Mutations in an antibody Fv against a carrier domain-containing protein from Pseudomonadota

Target sequence: MQSFEENLAKLCVLLQEHAKGDVVVNSDTRLSSELGIDSARLMEVLLEVEDAFDVSIPLNVLPNVYTVSDLCSELQKILGARR

Starting Fv, numbered sequentially along each chain: VH: DVQLQESGPSLVKPSQTLSLTCSVTGDSITNGFWSWIRKFPGNRLEYMGYVSFDGVAVYNPSLKSRISITRDTSKNQYYLDLNSVTTEDTATYYCANILRFYWGQGTLVTVSA VL: DIVLTQSPATLSVTPGNSVSLSCRASQSVRSVLHWYQQKSHESPRLLIKYASRRASGIPSRFRGRGRGTRFRLSINSVETEDFGMYFCQQLRDFPYTFGGGTKLEIK

Predicted complex (target, then binder):
Amino acid sequence: MQSFEENLAKLCVLLQEHAKGDVVVNSDTRLSSELGIDSARLMEVLLEVEDAFDVSIPLNVLPNVYTVSDLCSELQKILGARR
Amino acid sequence: DVQLQESGPSLVKPSQTLSLTCSVTGDSITNGFWSWIRKFPGNRLEYMGYVSFDGVAVYNPSLKSRISITRDTSKNQYYLDLNSVTTEDTATYYCANILRFYWGQGTLVTVSA
Amino acid sequence: DIVLTQSPATLSVTPGNSVSLSCRASQSVRSVLHWYQQKSHESPRLLIKYASRRASGIPSRFRGRGRGTRFRLSINSVETEDFGMYFCQQLRDFPYTFGGGTKLEIK
């Protein structure tokens, strides 16, 4: 079972492609204001994450996901529970 | 189980607005992303657009001036309006949640004088 | 828009034989490509998600492979219920386009 830090690192690499300029993605990075991932674009991000981690993220948690760490926490819950 | 069902007129005259309803049961439309997709005669599929969980809509650029996707969360329904239709808009229209792979049964809409 | 080109347009096959369907993308979609089956008067049925992962309830005779721009759907020992249309769809870039389809028909 992968640790939170391992999952966070993988997620940050995946999300780095959405960063503009010299933004370095880390756990505190805000999805909307820093990566331009608004609610509409979040769909594409979810597809990438679900593909990379082979999971189905509960879609009812999305309104409360603001940072990379928030997304990773939801991912960790799924991986820990094995759905 | 999540179910999606299209409803609306089967015949629309040219220049009118095509209006369809998707009724969703088994999940709230405030969760996830809710799409409209159409299949033309000859089996070509076109992704039309979607509305997100917070009501923001995204449209295929090919339709942007004619399409509107809206919702009513109290009825758990979302809607398609397609303005200024022509016979080329004749198609089977599906509502769908493509992230979770739910599809309605589809409804054929014919645009004819 | 990412263009998905499916080939062949039509496959005629005797039940029991195996087939392979192609989907090519005009630019990389990584592995964010799904395969659907659609029979007459039915909604699309998910077969393969993310290029290679069978959907729940899909028989093991269906196999998906590919990444980037080249994808294939294999059907080993085609059964009579397998005839119909097959579509690929990419979800890498909006709009989430479909291929033109392959019709699988008897004989």

All structures and binding effects here were predicted from modelled interfaces, not measured.

1. The first mutant combined heavy-chain Y50R + V58I with light-chain S31D. Heavy-chain Tyr50 had hydrogen-bonded to the backbone of target Ala40 and lain against Met43, Val58 had touched target Ala40, and Ser31 had hydrogen-bonded to target Asp51. Predicted binding dropped sharply, and no reliable complex emerged. Losing the aromatic ring and placing one aspartate beside another were both plausible causes. The starting design remained the baseline.

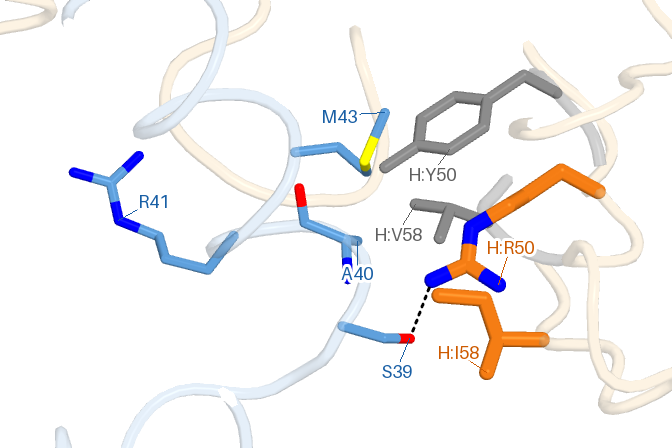
Heavy-chain Y50R + V58I near target Ser39, Ala40, Arg41 and Met43, with old side chains gray, new ones orange and target residues blue. Only one of the repeated predictions is pictured each time, with dashes for its possible hydrogen bonds; the text counts only contacts that most of the models share.

2. Heavy-chain S52I was joined by light-chain Y50E + R53D. Ser52 had grazed target Ser39, light-chain Tyr50 had covered target Leu47 and Asp51, and Arg53 had formed salt bridges with target Asp51 and Asp54. The predicted hold on the target loosened greatly, leaving the binding geometry uncertain. The new carboxylates would have faced an acidic patch, making repulsion a likely contributor.

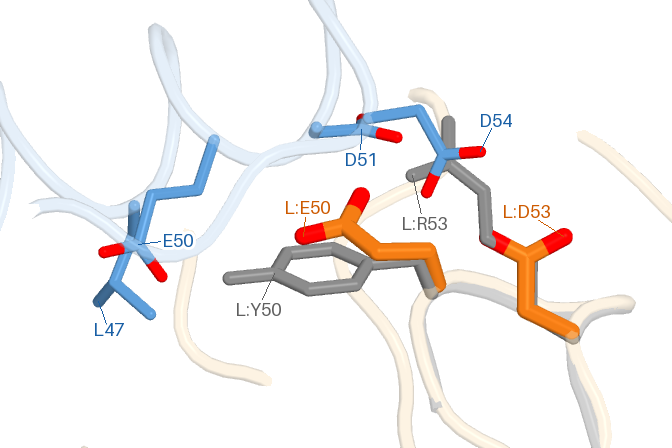
Light-chain R53D + Y50E, overlaid on the baseline pose, near target Leu47, Glu50, Asp51 and Asp54.

3. Heavy-chain Y50W + L99T came with light-chain R30Y. Tyr50 had met target Ala40 and Met43, Leu99 had rested on target Leu47 and Leu59, and Arg30 had paired with target Glu17. The predicted verdict was a severely impaired binder, which could not be placed with confidence. A bulkier ring, a more polar residue beside the leucines and a missing positive charge might each have contributed.

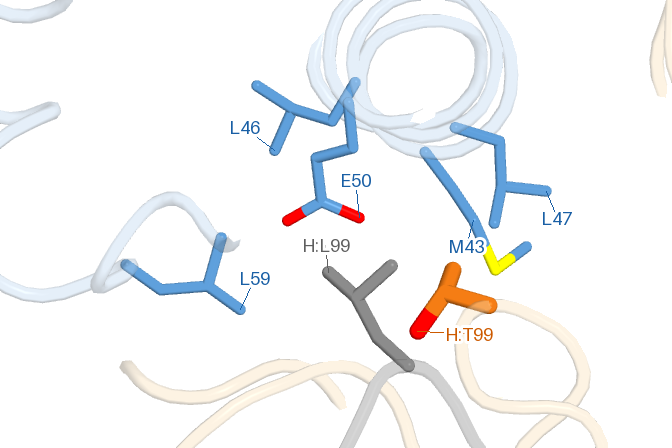
Heavy-chain L99T near target Met43, Leu46, Leu47, Glu50 and Leu59.

4. Heavy-chain Y50R was combined with light-chain R30K + V32S. The original residues had contacted target Ala40 and Met43, Glu17, and Leu47, respectively. Predicted affinity went far down, again without a dependable structure. Lysine preserved the charge, so suspicion fell more on the lost nonpolar surfaces of heavy-chain Tyr50 and light-chain Val32, although neither was tested alone.

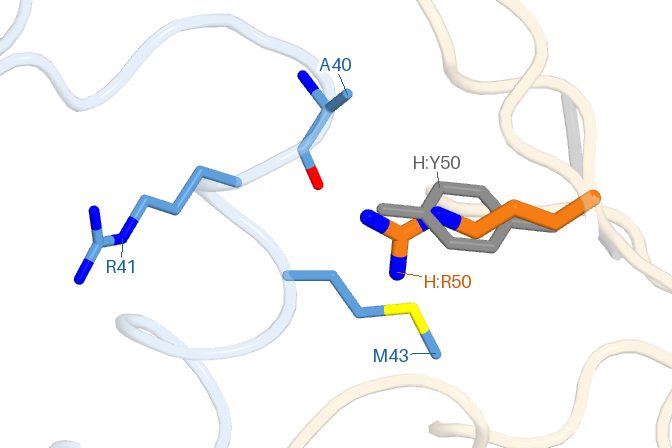
Heavy-chain Y50R, overlaid on the baseline pose, near target Ala40, Arg41 and Met43.

5. Heavy-chain L99M + light-chain Y50W replaced the leucine lying against target Leu47 and Leu59 and the tyrosine over target Leu47 and Asp51. This mutant was predicted to bind more loosely. The methionine additionally reached target Met43, Leu46 and Glu50, and the tryptophan kept the tyrosine's partners, but light-chain Ser31 lost its hydrogen bond to target Asp51. The larger residues may have displaced their neighbors, offsetting the wider contact.

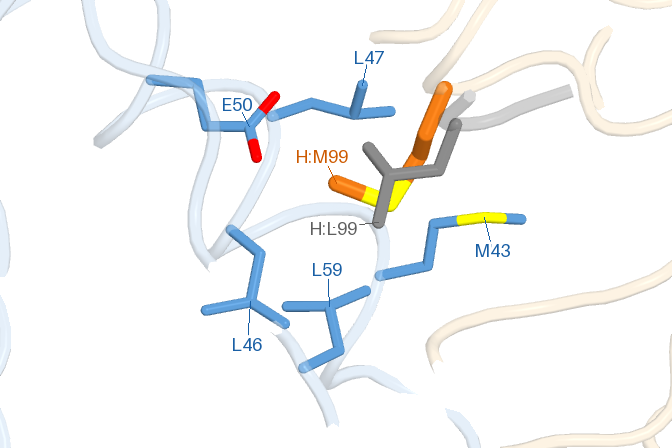
Heavy-chain L99M among target Met43, Leu46, Leu47, Glu50 and Leu59.

6. Light-chain S31N + F94Y + Y96E altered three hydrogen-bonding residues. Ser31 had bonded to target Asp51, the Phe94 backbone to target Glu44, and Tyr96 to the same glutamate while also lying against target Met43. The modelled complex appeared much less stable than the baseline. Asn31 and Tyr94 preserved their bonds, whereas Glu96 retained only the methionine contact. An acid beside target Glu44 was the likeliest liability.

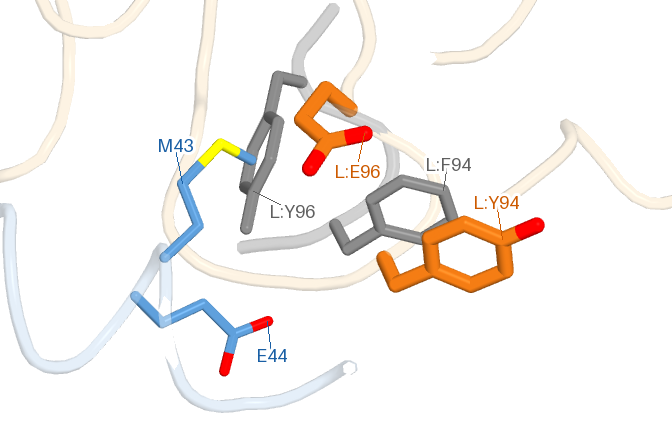
Light-chain Y96E + F94Y beside target Met43 and Glu44.

7. Heavy-chain Y50D + L99W accompanied light-chain Y50F. The heavy-chain tyrosine had engaged target Ala40 and Met43, the leucine target Leu47 and Leu59, and the light-chain tyrosine target Leu47 and Asp51. Computed binding fell steeply, and no trustworthy arrangement was found. Aspartate would have covered the methionine poorly and tryptophan may have crowded the leucines, but the effects could not be separated.

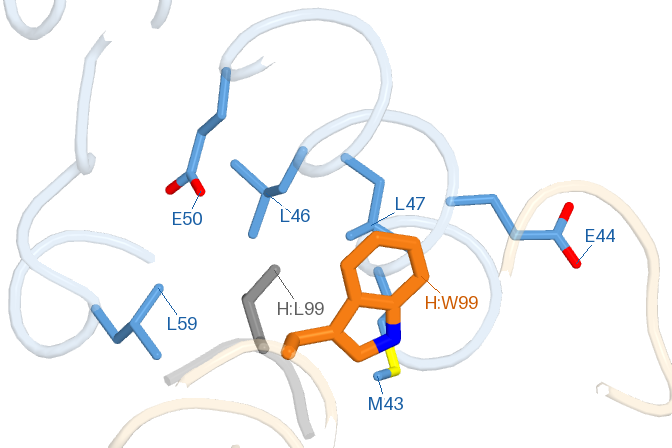
Heavy-chain L99W, overlaid on the baseline pose, near target Met43, Leu46, Leu47 and Leu59.

8. Heavy-chain V58L lengthened a side chain that had rested on target Ala40. The predicted grip tightened, and this mutant became the baseline. Leu58 itself only brushed the alanine, but heavy-chain Ser52 and Val56 settled against target Ser39 and Ala40, and light-chain Val32 reached target Asp51. Some contacts disappeared, including the hydrogen bond from light-chain Tyr96 to target Glu44. The benefit seemed indirect, perhaps a better seating of heavy-chain CDR2.

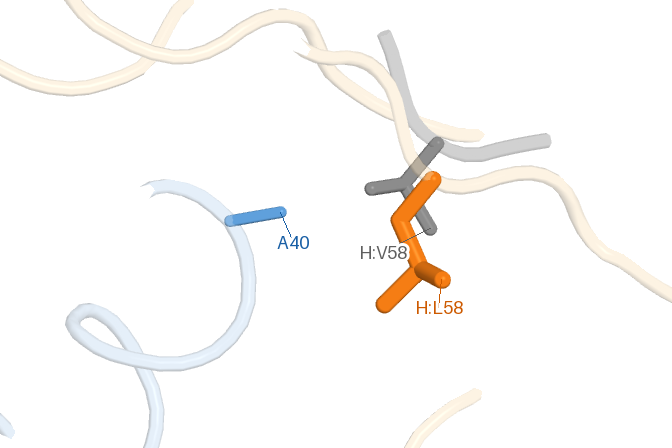
Heavy-chain V58L beside target Ala40.

9. Light-chain A51G removed a methyl group from a residue with no persistent target contact. The result was a weaker predicted binder. Gly51 also stayed clear of the target, while the contacts gained with heavy-chain V58L disappeared and those it had cost returned. Glycine may have made light-chain CDR2 more flexible, though the contacts offered no direct explanation.

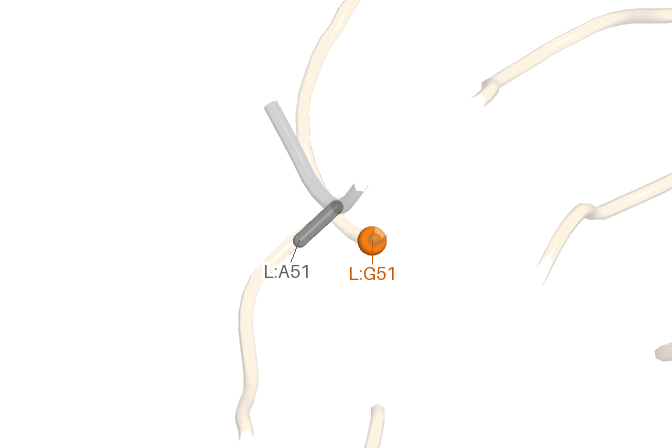
Light-chain A51G, with no target residue near enough to be drawn.

10. Heavy-chain V56D + light-chain A51G paired the same glycine with replacement of the valine lying on target Ala40. Expected affinity went down. Asp56 left the alanine and only skimmed target Ser39, and light-chain Arg92 lost a salt bridge to target Glu17. A carboxylate probably suited the small nonpolar patch poorly, but the glycine alone had already been unfavorable.

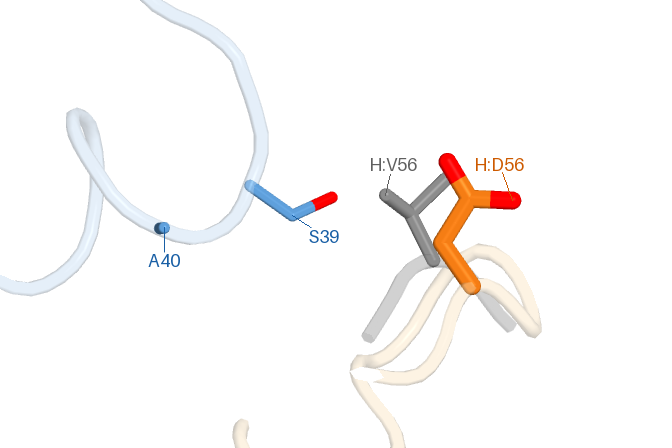
Heavy-chain V56D near target Ser39 and Ala40.

11. Heavy-chain S52R + F53L was combined with light-chain R92M. Ser52 had hydrogen-bonded to target Ser39, Phe53 had nestled among target Ser39, Leu42, Leu62 and Pro63, and Arg92 had paired with target Glu17 and Glu48. The mutant was predicted to bind less tightly, and it adopted a different orientation. Arg52 now formed a salt bridge with target Glu5 and a hydrogen bond with Ser27, Leu53 had no lasting partner, and Met92 touched target Leu14. These contacts apparently did not compensate for the original aromatic and ionic anchors.

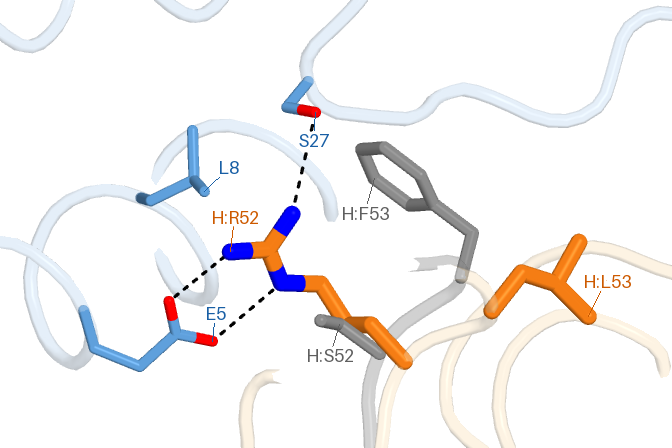
Heavy-chain S52R + F53L, with the old binder overlaid on the new pose, near target Glu5, Leu8 and Ser27.

12. Light-chain Y50F removed the hydroxyl from a ring that lay against target Glu50 and Asp51 in the baseline. The computed complex appeared less stable. The phenylalanine contacted target Leu47 and Asp51 instead, and heavy-chain Ser52 lost its hold on target Ser39. The hydroxyl probably helped the ring sit at this boundary between nonpolar and acidic surface.

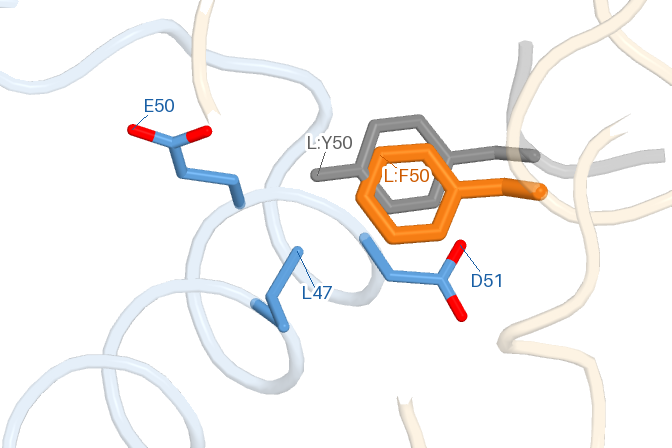
Light-chain Y50F near target Leu47, Glu50 and Asp51.

13. Heavy-chain A57T + I98P came with light-chain D93S. Only Ile98 had a steady contact, with target Met43, although Asp93 had lain near target Glu44 in the starting design. Predicted binding rose, and all three mutations entered the baseline. Pro98 kept the methionine contact, which heavy-chain Leu99 now shared, while Thr57 and Ser93 lightly touched target Ala40 and Glu44, respectively. Proline may have stiffened heavy-chain CDR3 and serine may have eased repulsion, but neither was isolated.

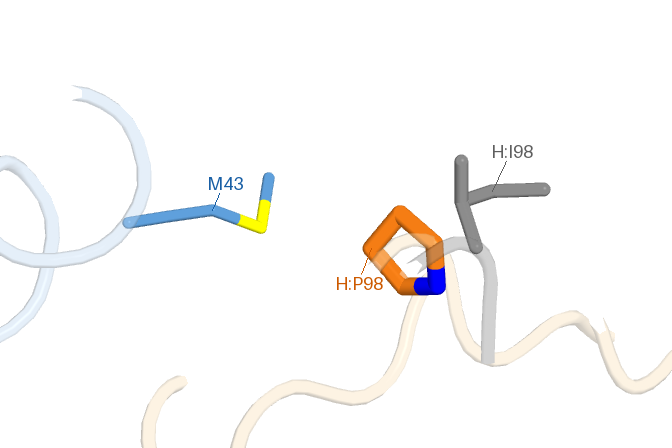
Heavy-chain I98P beside target Met43.

14. Heavy-chain N31D + S52I was joined by light-chain Y96F. Asn31 had touched target Leu59 and Asn60, Ser52 had hydrogen-bonded to target Ser39, and Tyr96 had contacted target Met43 and bonded to Glu44. The modelled hold loosened drastically, with no credible placement of the Fv. Removing two hydrogen-bonding hydroxyls and adding a charge beside a leucine were possible causes.

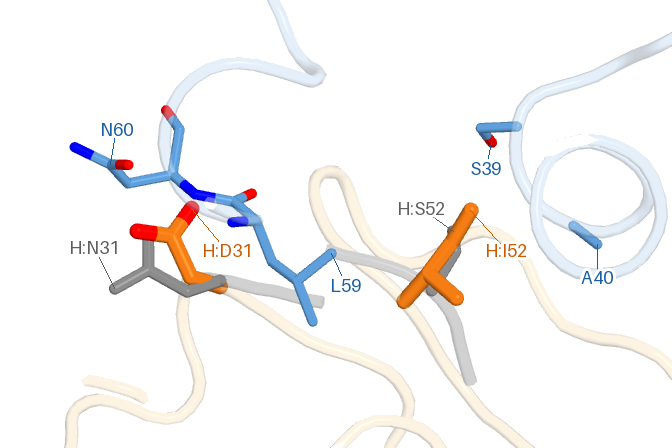
Heavy-chain N31D + S52I, overlaid on the baseline pose, near target Ser39, Ala40, Leu59 and Asn60.

15. Light-chain Y96H exchanged the ring that lay against target Met43 and hydrogen-bonded to Glu44. The prediction was a roughly equivalent binder, and the baseline kept its tyrosine. Histidine reproduced both interactions, suggesting that another polar aromatic ring could fill this role.

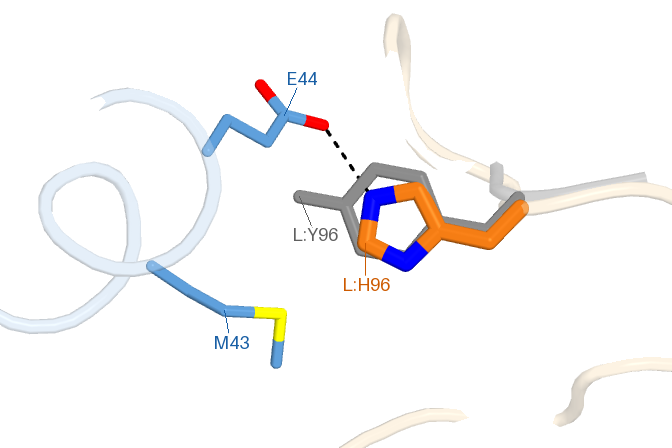
Light-chain Y96H beside target Met43 and Glu44.

16. Heavy-chain N31T + L99P replaced the asparagine touching target Leu59 and Asn60 and the leucine spanning target Met43, Leu46, Leu47 and Leu59. Predicted affinity went up, and both mutations were retained. Thr31 kept only target Asn60 and Pro99 only target Leu46 and Leu59, while light-chain Val32 regained target Asp51. The narrower contacts did not explain the gain. Consecutive prolines may have held heavy-chain CDR3 in a suitable shape, though the threonine's share was unknown.

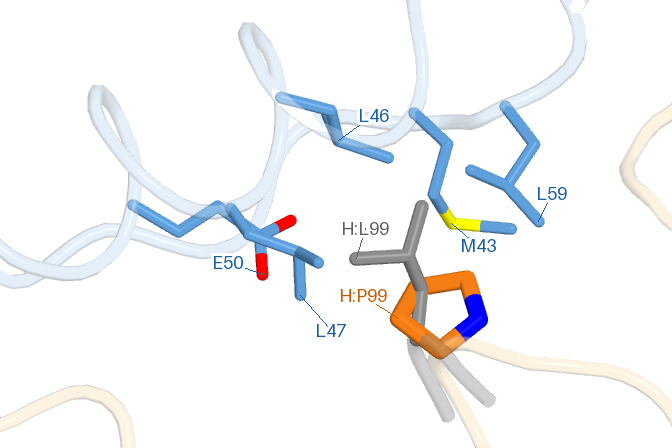
Heavy-chain L99P near target Met43, Leu46, Leu47, Glu50 and Leu59.

The best design carried heavy-chain N31T + A57T + V58L + I98P + L99P and light-chain D93S. It had a confidently modelled interface and was predicted to bind far better than the starting Fv.

Its sequence was: VH: DVQLQESGPSLVKPSQTLSLTCSVTGDSITTGFWSWIRKFPGNRLEYMGYVSFDGVTLYNPSLKSRISITRDTSKNQYYLDLNSVTTEDTATYYCANPPRFYWGQGTLVTVSA VL: DIVLTQSPATLSVTPGNSVSLSCRASQSVRSVLHWYQQKSHESPRLLIKYASRRASGIPSRFRGRGRGTRFRLSINSVETEDFGMYFCQQLRSFPYTFGGGTKLEIK

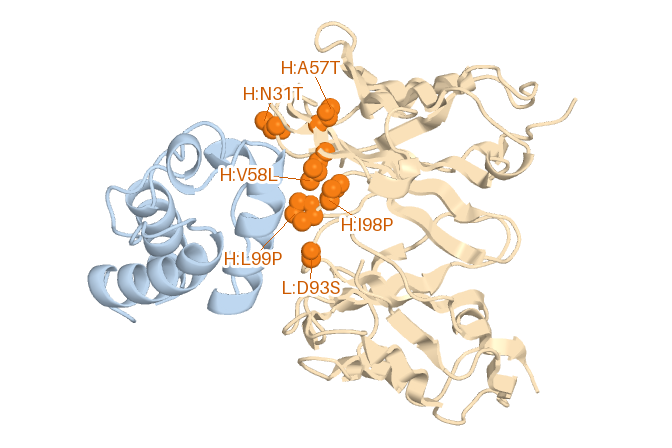
The whole final complex, with the target pale blue, the binder pale orange and side chains differing from the start as orange spheres.

The predictions favored aromatic and compact nonpolar residues over the target's hydrophobic helical surface. Heavy-chain Phe33, Tyr50 and Pro98 and light-chain Tyr96 surrounded target Met43. Heavy-chain Phe53 covered target Leu42, Leu62 and Pro63, heavy-chain Pro99 met target Leu46 and Leu59, and light-chain Leu91 lay on target Leu47. Around target Ser39, Ala40 and Arg41, the favored heavy-chain arrangement used Ser52 and Asp54 for hydrogen bonds and Val56 and Leu58 for nonpolar contact.

At the target's acidic border, the predictions favored positive charges and hydroxyl groups on the light chain. Arg30 and Arg92 paired with target Glu17, Arg92 also with target Glu44 and Glu48, and Arg53 with target Asp54. Ser31 and Tyr50 hydrogen-bonded to target Asp51 and Glu50, respectively, and position 96 accepted tyrosine or histidine.

The predictions disfavored mutants that placed carboxylates against this border, replaced heavy-chain Tyr50, or enlarged heavy-chain residue 52 or 99, although that evidence came from combined mutations. Light-chain A51G and Y50F were each unfavorable alone. Overall, a close, probably more rigid fit with complementary charge was favored over simply adding contact.